The target is a mobile element protein from Deinococcus.

Target sequence: MKITLSAKLKLRHSPEQKAALDAVTLAYRDGLNFASQAAFDLGKTTSVPKLHQETYGVLRERFGLGAQLACTVERQVTAAYKTQWTKAKQNQKAREKGFTKRRYKGLDNPMKFVSRTLEYQHGRDYSWKKDGKVSIGTLNGRLQLEFDGYQKQG

Starting minibinder: VRRSDASAEAEREFLEFFAAAYAAQLRRERRGEDDDDDDDGVVFWLRYTFSPKQARLFFRLLRRFLR

Folding the sequences together gives this model.
Amino acid sequence: MKITLSAKLKLRHSPEQKAALDAVTLAYRDGLNFASQAAFDLGKTTSVPKLHQETYGVLRERFGLGAQLACTVERQVTAAYKTQWTKAKQNQKAREKGFTKRRYKGLDNPMKFVSRTLEYQHGRDYSWKKDGKVSIGTLNGRLQLEFDGYQKQG
Amino acid sequence: VRRSDASAEAEREFLEFFAAAYAAQLRRERRGEDDDDDDDGVVFWLRYTFSPKQARLFFRLLRRFLR
């Protein structure tokens, strides 16, 4: 059985590097919300090819996202709608069996992405370096960043 | 070995990195101070999907880092 985990990483950055990280995370969140609206208008689609046809050009041109990040936006949006469809289907079965009267409302409106928190995928969005740095993609290339150690002076 | 020795070593190094990062996250959450250090900062979450073999190694490493 596969498991998926995420680890929060506290990066050490210069003011210029922070600005680049802020820019990519803002553009990414705004891209997510654009793509979420498009997916909703396509019938709350979970189809990456269908969403890609409608959104990839805009993600690249309007939001300045690189090809990998634009595709990651599309995959994240479709995955989010797939989760909502699963919950709606589970709710419908529970309602049919009399376990609840509440209707699941998570598909009534476009999904909204508020946080600038990004989940970067290994091998596409970030990579590990032998020198203990992490390579992270931004709007204008990749940054090689140190991150905070876990050991404190005792 | 089913894979090259260089590929297996790189995989282990990554799993050690990920386990160390995850352990540090758990320690910060236990202390309750992580969110206060960077109020308007950008949060980066590094995601990885483990095979069953990788998961066993990851949790062994995680337990070692949490001691």
């Amino acid at each position: 059985m596969k498991i998926t985990l995420s680890a929060k990483l506290k990066l050490r950055h210069s003011p210029e590097q922070k600005a680049a990280l802020d820019a990519v995370t803002l553009a990414y969140r705004d891209g997510l919300n654009f793509a979420s609206q498009a997916a909703f208008d396509l019938g709350k689609t979970t189809s990456v090819p269908k969403l890609h046809q409608e959104t990839y050009g805009v993600l690249r041109e309007r939001f300045g996202l690189g090809a990998q990040l634009a595709c990651t936006v599309e995959r994240q949006v479709t995955a989010a709608y797939k989760t909502q469809w699963t919950k709606a289907k589970q709710n419908q079965k529970a309602r049919e069996k009399g376990f609840t009267k509440r209707r699941y409302k998570g598909l009534d409106n476009p999904m909204k992405f508020v946080s600038r928190t990004l989940e970067y995928q290994h091998g596409r969005d970030y990579s590990w370096k032998k020198d203990g740095k992490v390579s992270i993609g931004t709007l204008n290339g990749r940054l090689q960043l140190e991150f905070d150690g876990y050991q404190k002076q005792g | 070995v089913r894979r090259s020795d260089a590929s297996a070593e790189a995989e282990r190094e990554f799993l050690e990195f990920f386990a160390a990062a995850y352990a540090a996250q758990l320690r910060r959450e236990r202390r309750g101070e992580d969110d206060d250090d960077d109020d308007d900062g950008v949060v980066f979450w590094l995601r990885y999907t483990f095979s069953p073999k990788q998961a066993r190694l990851f949790f062994r490493l995680l337990r070692r880092f949490l001691r």

Every structure here, and every gain, loss or tie, is a computational estimate rather than a measurement.

## Mutant 1: Y48A + F50Y

Judged against the starting design, Y48A + F50Y confers diminished predicted binding. Both binder strand positions keep their backbone hydrogen bonds, to target L5 and I3 respectively. However, alanine gives up packing against target H122, and the new tyrosine packs against L5 but no longer I3. Its hydroxyl may suit that nonpolar patch poorly.

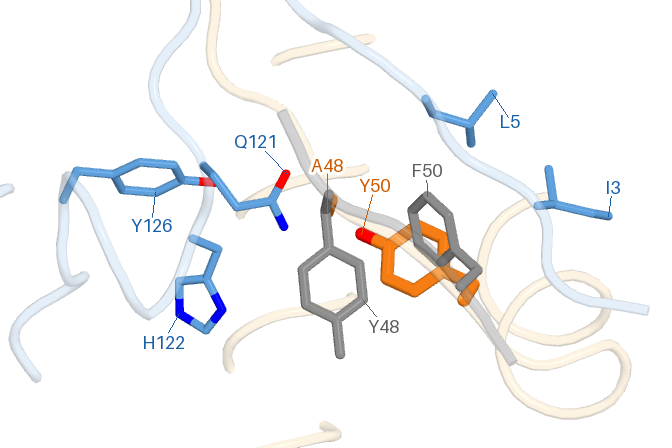
Y48A + F50Y near target I3, L5 and H122, with old side chains gray, new ones orange and target residues blue. Only one of the repeated predictions is pictured each time, with dashes for its possible hydrogen bonds; some don't hold up in repeat predictions, and the text doesn't count them.

## Mutant 2: L46G + T49V

The change L46G + T49V is predicted to be strongly destabilizing for binding. In the current lead, binder L46 rests against target L9 and Y126, while binder T49 hydrogen-bonds to target T4. The mutant cannot be placed reliably. Valine lacks the hydroxyl, and flexible glycine may loosen the strand.

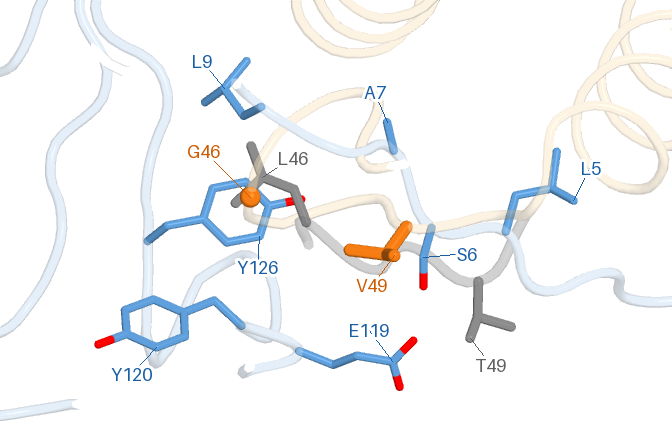
L46G + T49V laid onto the earlier design's pose, near target A7, L9 and Y126.

## Mutant 3: E13Q + T49Q

The computed verdict on E13Q + T49Q is essentially unchanged binding. In the binder's first helix, position 13 goes from grazing target W128 and K130 to hydrogen-bonding with Y150. Binder Q49 stays against target K2 but loses the bond to T4. These changes may cancel, or both may be minor. Neither edit is kept.

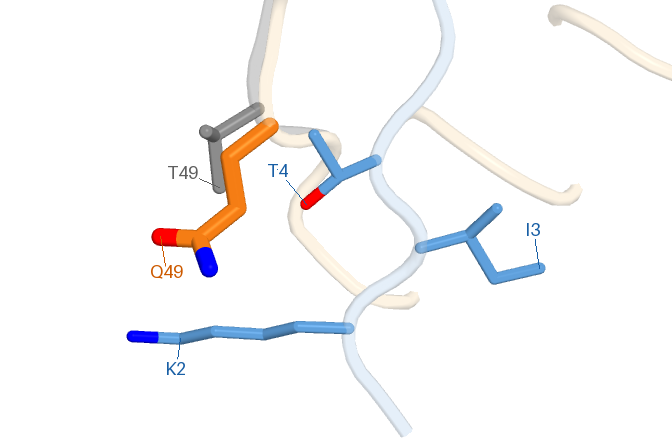
T49Q near target K2, I3 and T4, with the old binder laid onto the new pose.

## Mutant 4: W45F + A55M

Basically, W45F + A55M leaves predicted binding where it was. On the binder's strand, phenylalanine retains contact with target K8, T117 and E119 while losing S6 and A7, so a smaller ring may suffice. Binder M55, in the second helix, reaches target L5 as well as I3. The current lead stays.

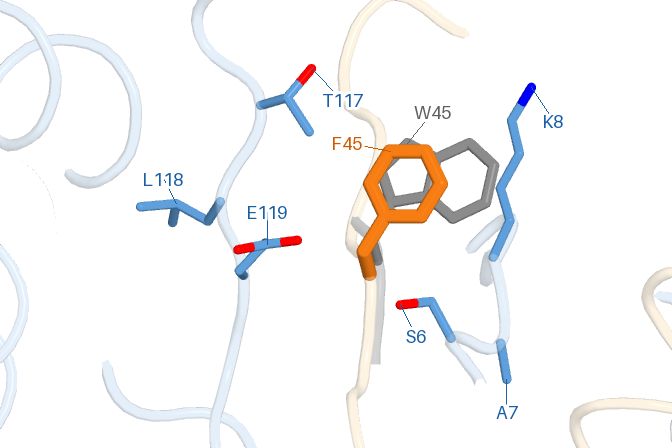
W45F beside target K8, T117 and E119.

## Mutant 5: A21E + F50Q

Relative to the current lead, A21E + F50Q weakens the modelled association. No dependable pose emerges. Binder A21, in the first helix, lies close to target A7 and L9, where a larger, charged group may fit badly. Glutamine also replaces a ring that covered the target's hydrophobic I3 and L5.

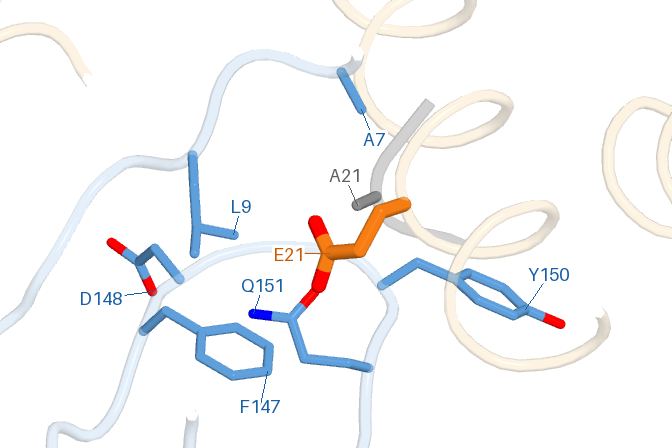
A21E among target A7, L9, F147 and Y150.

## Mutant 6: Y48Q + F50L

Y48Q + F50L appears to improve predicted binding, and this mutant becomes the current lead. Both strand residues keep their backbone bonds to the target but shed their packing against its H122, I3 and L5. Meanwhile, the binder's first helix gains contacts with target W128 and V134. The binder may settle differently without the two rings, though the local contacts do not explain the gain. Mutant 1 also loses the H122 contact, so that loss alone need not be harmful.

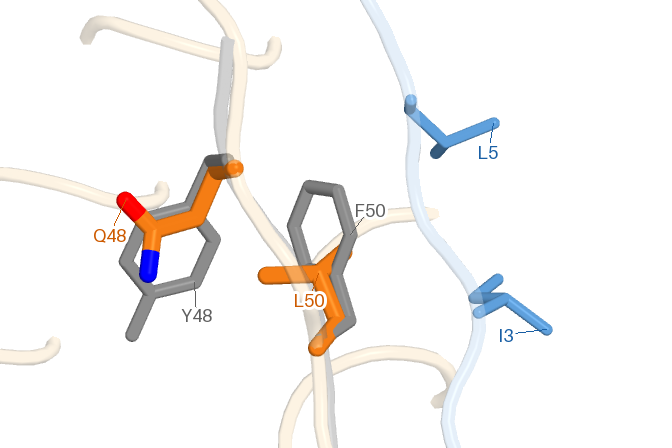
Y48Q + F50L near target I3 and L5, with the old binder laid onto the new pose.

## Mutant 7: A20Q + W45M

Judged against the current lead, A20Q + W45M confers lower expected affinity. Binder position 20, in the first helix, trades contact with target W128 for packing and a hydrogen bond to Q151. Binder M45 still touches target S6, K8 and T117 but loses A7. A flexible chain may cover this surface less well than a flat ring, although either edit could be responsible.

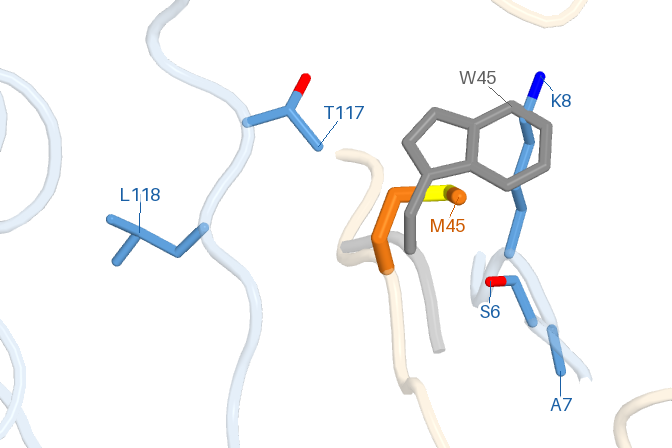
W45M beside target S6, A7, K8 and T117.

## Mutant 8: Q25L + F65M

The pair Q25L + F65M is computed to be severely destabilizing for binding. In the current lead, binder Q25 hydrogen-bonds from the first helix to the backbone of target K8, which leucine's side chain cannot do. Binder F65, in the second helix, lies against target Y150 and Q153. Either interaction may matter, but the mutant's placement is too uncertain to tell.

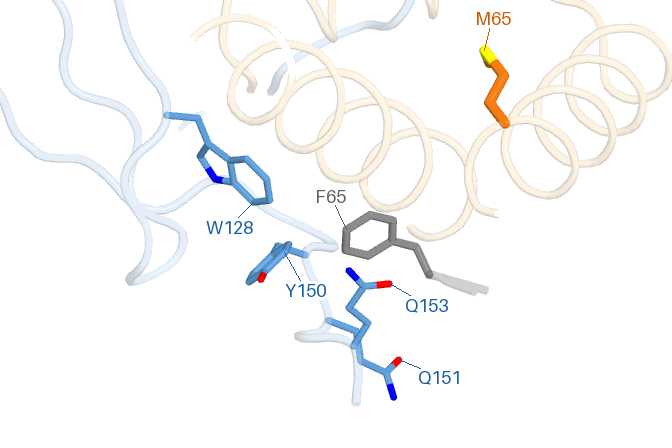
F65M laid onto the earlier design's pose, near target Y150 and Q153.

## Mutant 9: F44I + L46A

The verdict on F44I + L46A is improved predicted binding, and both strand edits join the current lead. Their backbone bonds to target L9 and A7 persist. Binder I44 keeps target L11 and I136 as neighbors and exchanges T25 and L118 for L9 and Y120. Binder A46 picks up packing against target L9 and Y126. Smaller nonpolar side chains plausibly let the strand sit more snugly in this hydrophobic stretch.

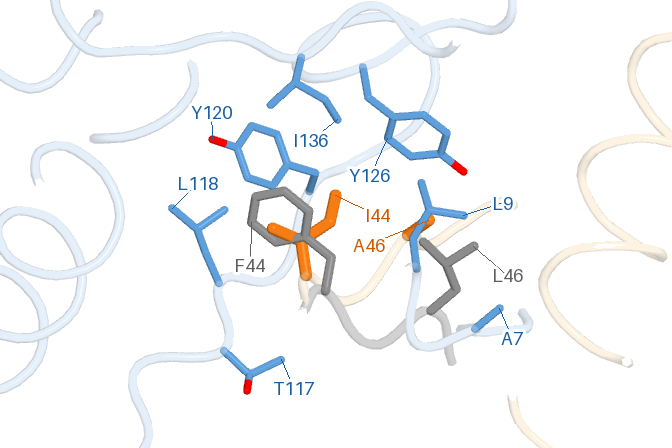
F44I + L46A among target L9, Y120, Y126 and I136.

## Mutant 10: R28I + V42T

Basically, R28I + V42T pushes predicted binding sharply downward. No trustworthy pose results, so the old contacts are the only guide. Binder R28, in the first helix, forms a salt bridge with target D148 and a hydrogen bond to the K8 backbone, and isoleucine's side chain offers neither. In the binder's loop, threonine adds polarity where valine rested against target H13 and L21.

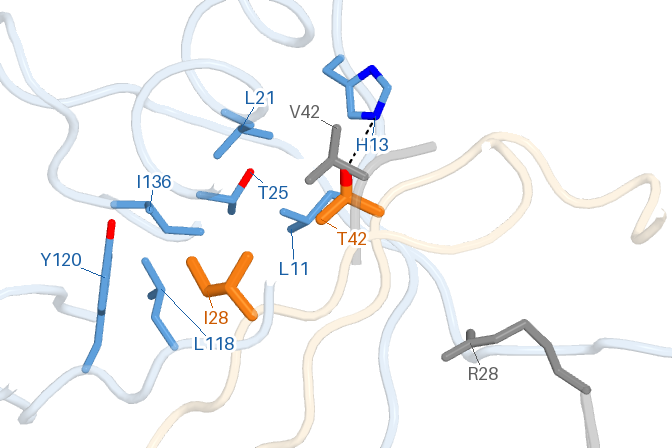
R28I + V42T, with target L11, H13 and L21 drawn.

## Mutant 11: D40Q + A46D

Relative to the current lead, D40Q + A46D weakens the computed association. Binder loop position 40 keeps its backbone bond to target H13 but loses contact with K18. Binder D46 gains a hydrogen bond to target Y126 and stops packing against L9. That bond may not repay the cost of stripping water from a carboxylate in largely nonpolar surroundings.

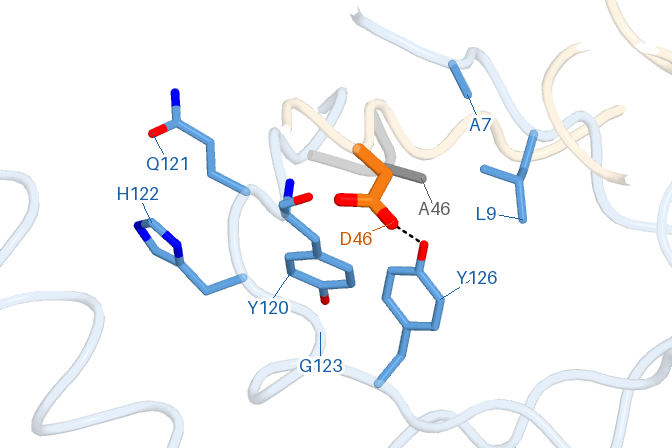
A46D near target A7, L9 and Y126.

## Mutant 12: F14S + F17A

F14S + F17A appears to have little effect on predicted binding and is not carried forward. Both positions in the binder's first helix still touch target W128, but serine loses target K129 and K130, and alanine loses G132 and F147. New contacts, binder A46 with target W128 and binder F65 with target Y150, may compensate. Extensive packing does not always mean a ring is essential.

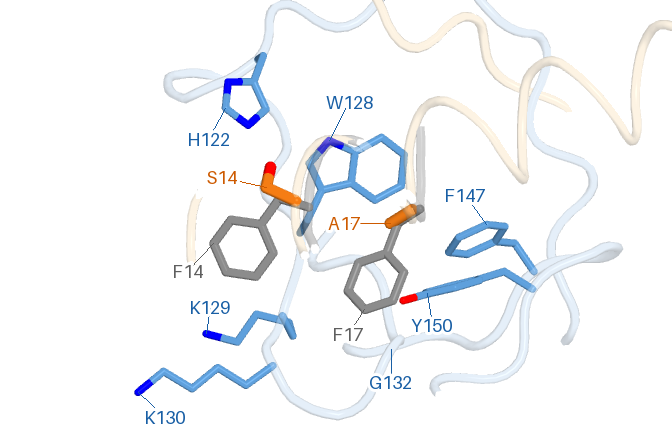
F14S + F17A near target W128, K130, F147 and Y150.

## Mutant 13: A21I + F58Y

Judged against the current lead, A21I + F58Y confers greatly diminished predicted binding. Binder I21 reaches target A7, L9 and G149 in addition to F147, while binder Y58, in the second helix, stays against target L5. However, binder F14 loses target W128, and binder F17 loses target G132 and Y150. Bulk at position 21 may displace the first helix, which would also fit mutant 5, though the hydroxyl at 58 could contribute.

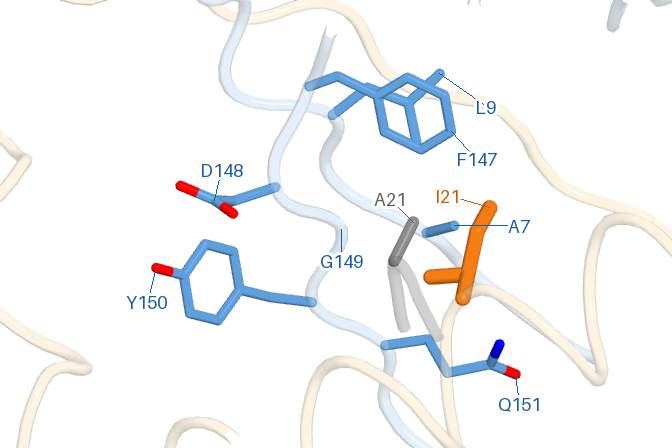
A21I among target A7, L9, F147 and G149.

## Mutant 14: D39E + W45I

The change D39E + W45I is modelled as destabilizing for binding. Despite keeping its charge, binder loop position 39 loses its salt bridge with target K10. Binder I45 preserves the backbone pairing but no longer covers target S6, A7 and K8, probably because it lacks tryptophan's breadth. The salt bridge from binder R28 to target D148 also disappears.

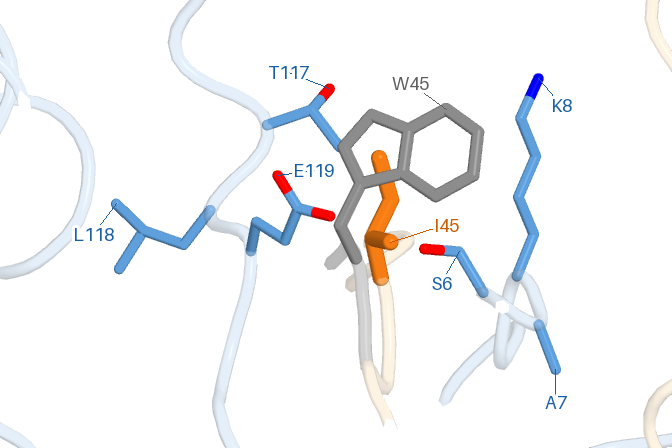
W45I near target S6, A7, K8 and E119.

## Mutant 15: F14M + F59N

The predicted verdict on F14M + F59N is roughly unchanged binding, so the current lead stands. Binder M14 stays on target W128 and swaps K129 and K130 for H122. In the binder's second helix, N59 gives up phenylalanine's contact with target I3. Neither ring seems indispensable.

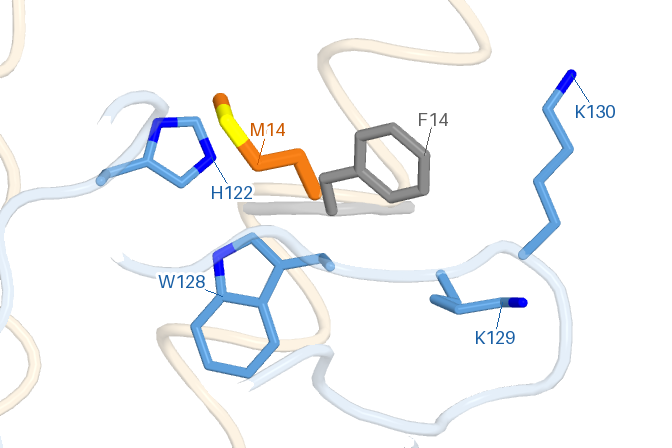
F14M near target H122, W128, K129 and K130.

## Mutant 16: W45E + L50A

Basically, W45E + L50A pushes expected binding downward. Binder E45 hydrogen-bonds to target S6, but loses A7, K8 and T117 and brings a negative charge close to target E119. Repulsion and lost packing are plausible causes. Binder A50 keeps its backbone bond to target I3 and touches L5, though its effect cannot be separated out.

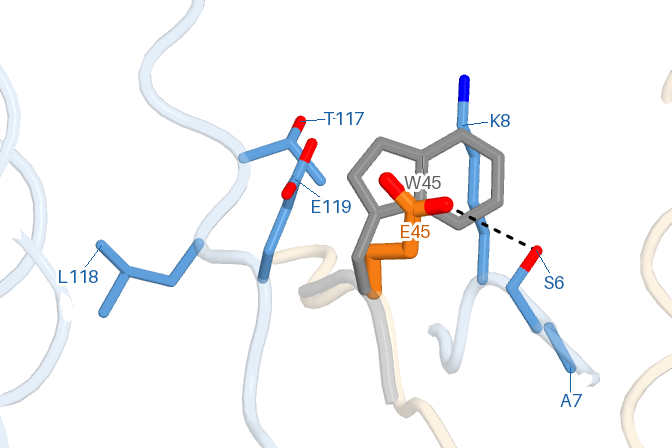
W45E beside target S6, K8 and E119.

## Mutant 17: V43F + R47H

Relative to the current lead, V43F + R47H strengthens the predicted association, and both strand edits are kept. Binder F43 meets target K8 and K10 as valine did, perhaps covering more of their hydrocarbon stems. Binder H47 retains arginine's backbone bonds, trades packing with target T4 for Q121, and adds hydrogen bonds to S6 and E119. This compact polar ring may help tie together the target segments on either side.

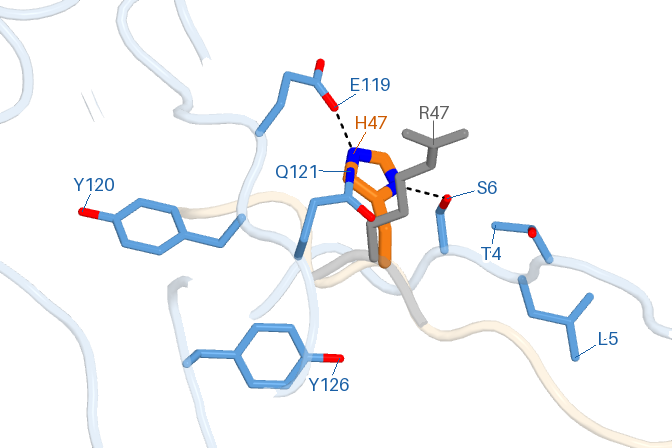
R47H among target S6, E119 and Q121.

## The best design

Mutant 17 is the best overall, with far better predicted binding than the start. It carries V43F + F44I + L46A + R47H + Y48Q + F50L.

Final sequence: VRRSDASAEAEREFLEFFAAAYAAQLRRERRGEDDDDDDDGVFIWAHQTLSPKQARLFFRLLRRFLR

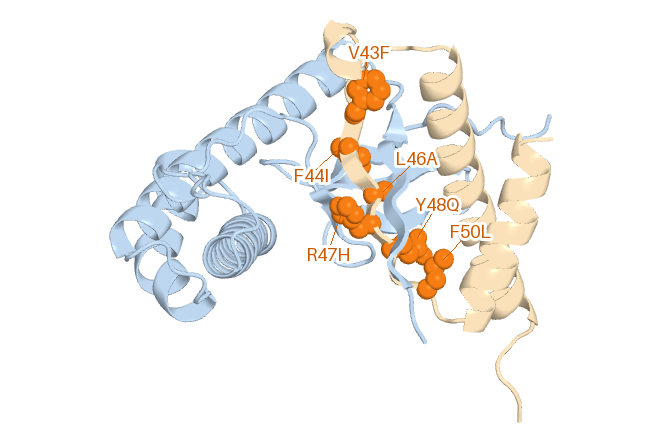
The final complex, with the target pale blue, the binder pale orange and side chains that differ from the start as orange spheres.

## What this target wants

The predictions favor a binder strand, positions 43 to 50, whose backbone pairs with target I3, L5, A7 and L9 on one side and L118, Y120 and H122 on the other. Because edits come in pairs, individual preferences are inferences. Along that strand, the favored designs have modest nonpolar side chains at 44, 46 and 50, aromatic rings at 43 and 45, a compact hydrogen-bonding residue at 47 and glutamine at 48.

Elsewhere on the binder, the predictions favor keeping a small residue at 21, hydrogen-bond donors at 25 and 28 for the target's K8 backbone, a positive charge at 28 facing target D148, and a nonpolar residue at 42. Binder positions 14, 17 and 59 look more forgiving. The predictions argue against glycine or a negative charge at 46, nonaromatic replacements at 45, bulk at 21 and polar groups at 50.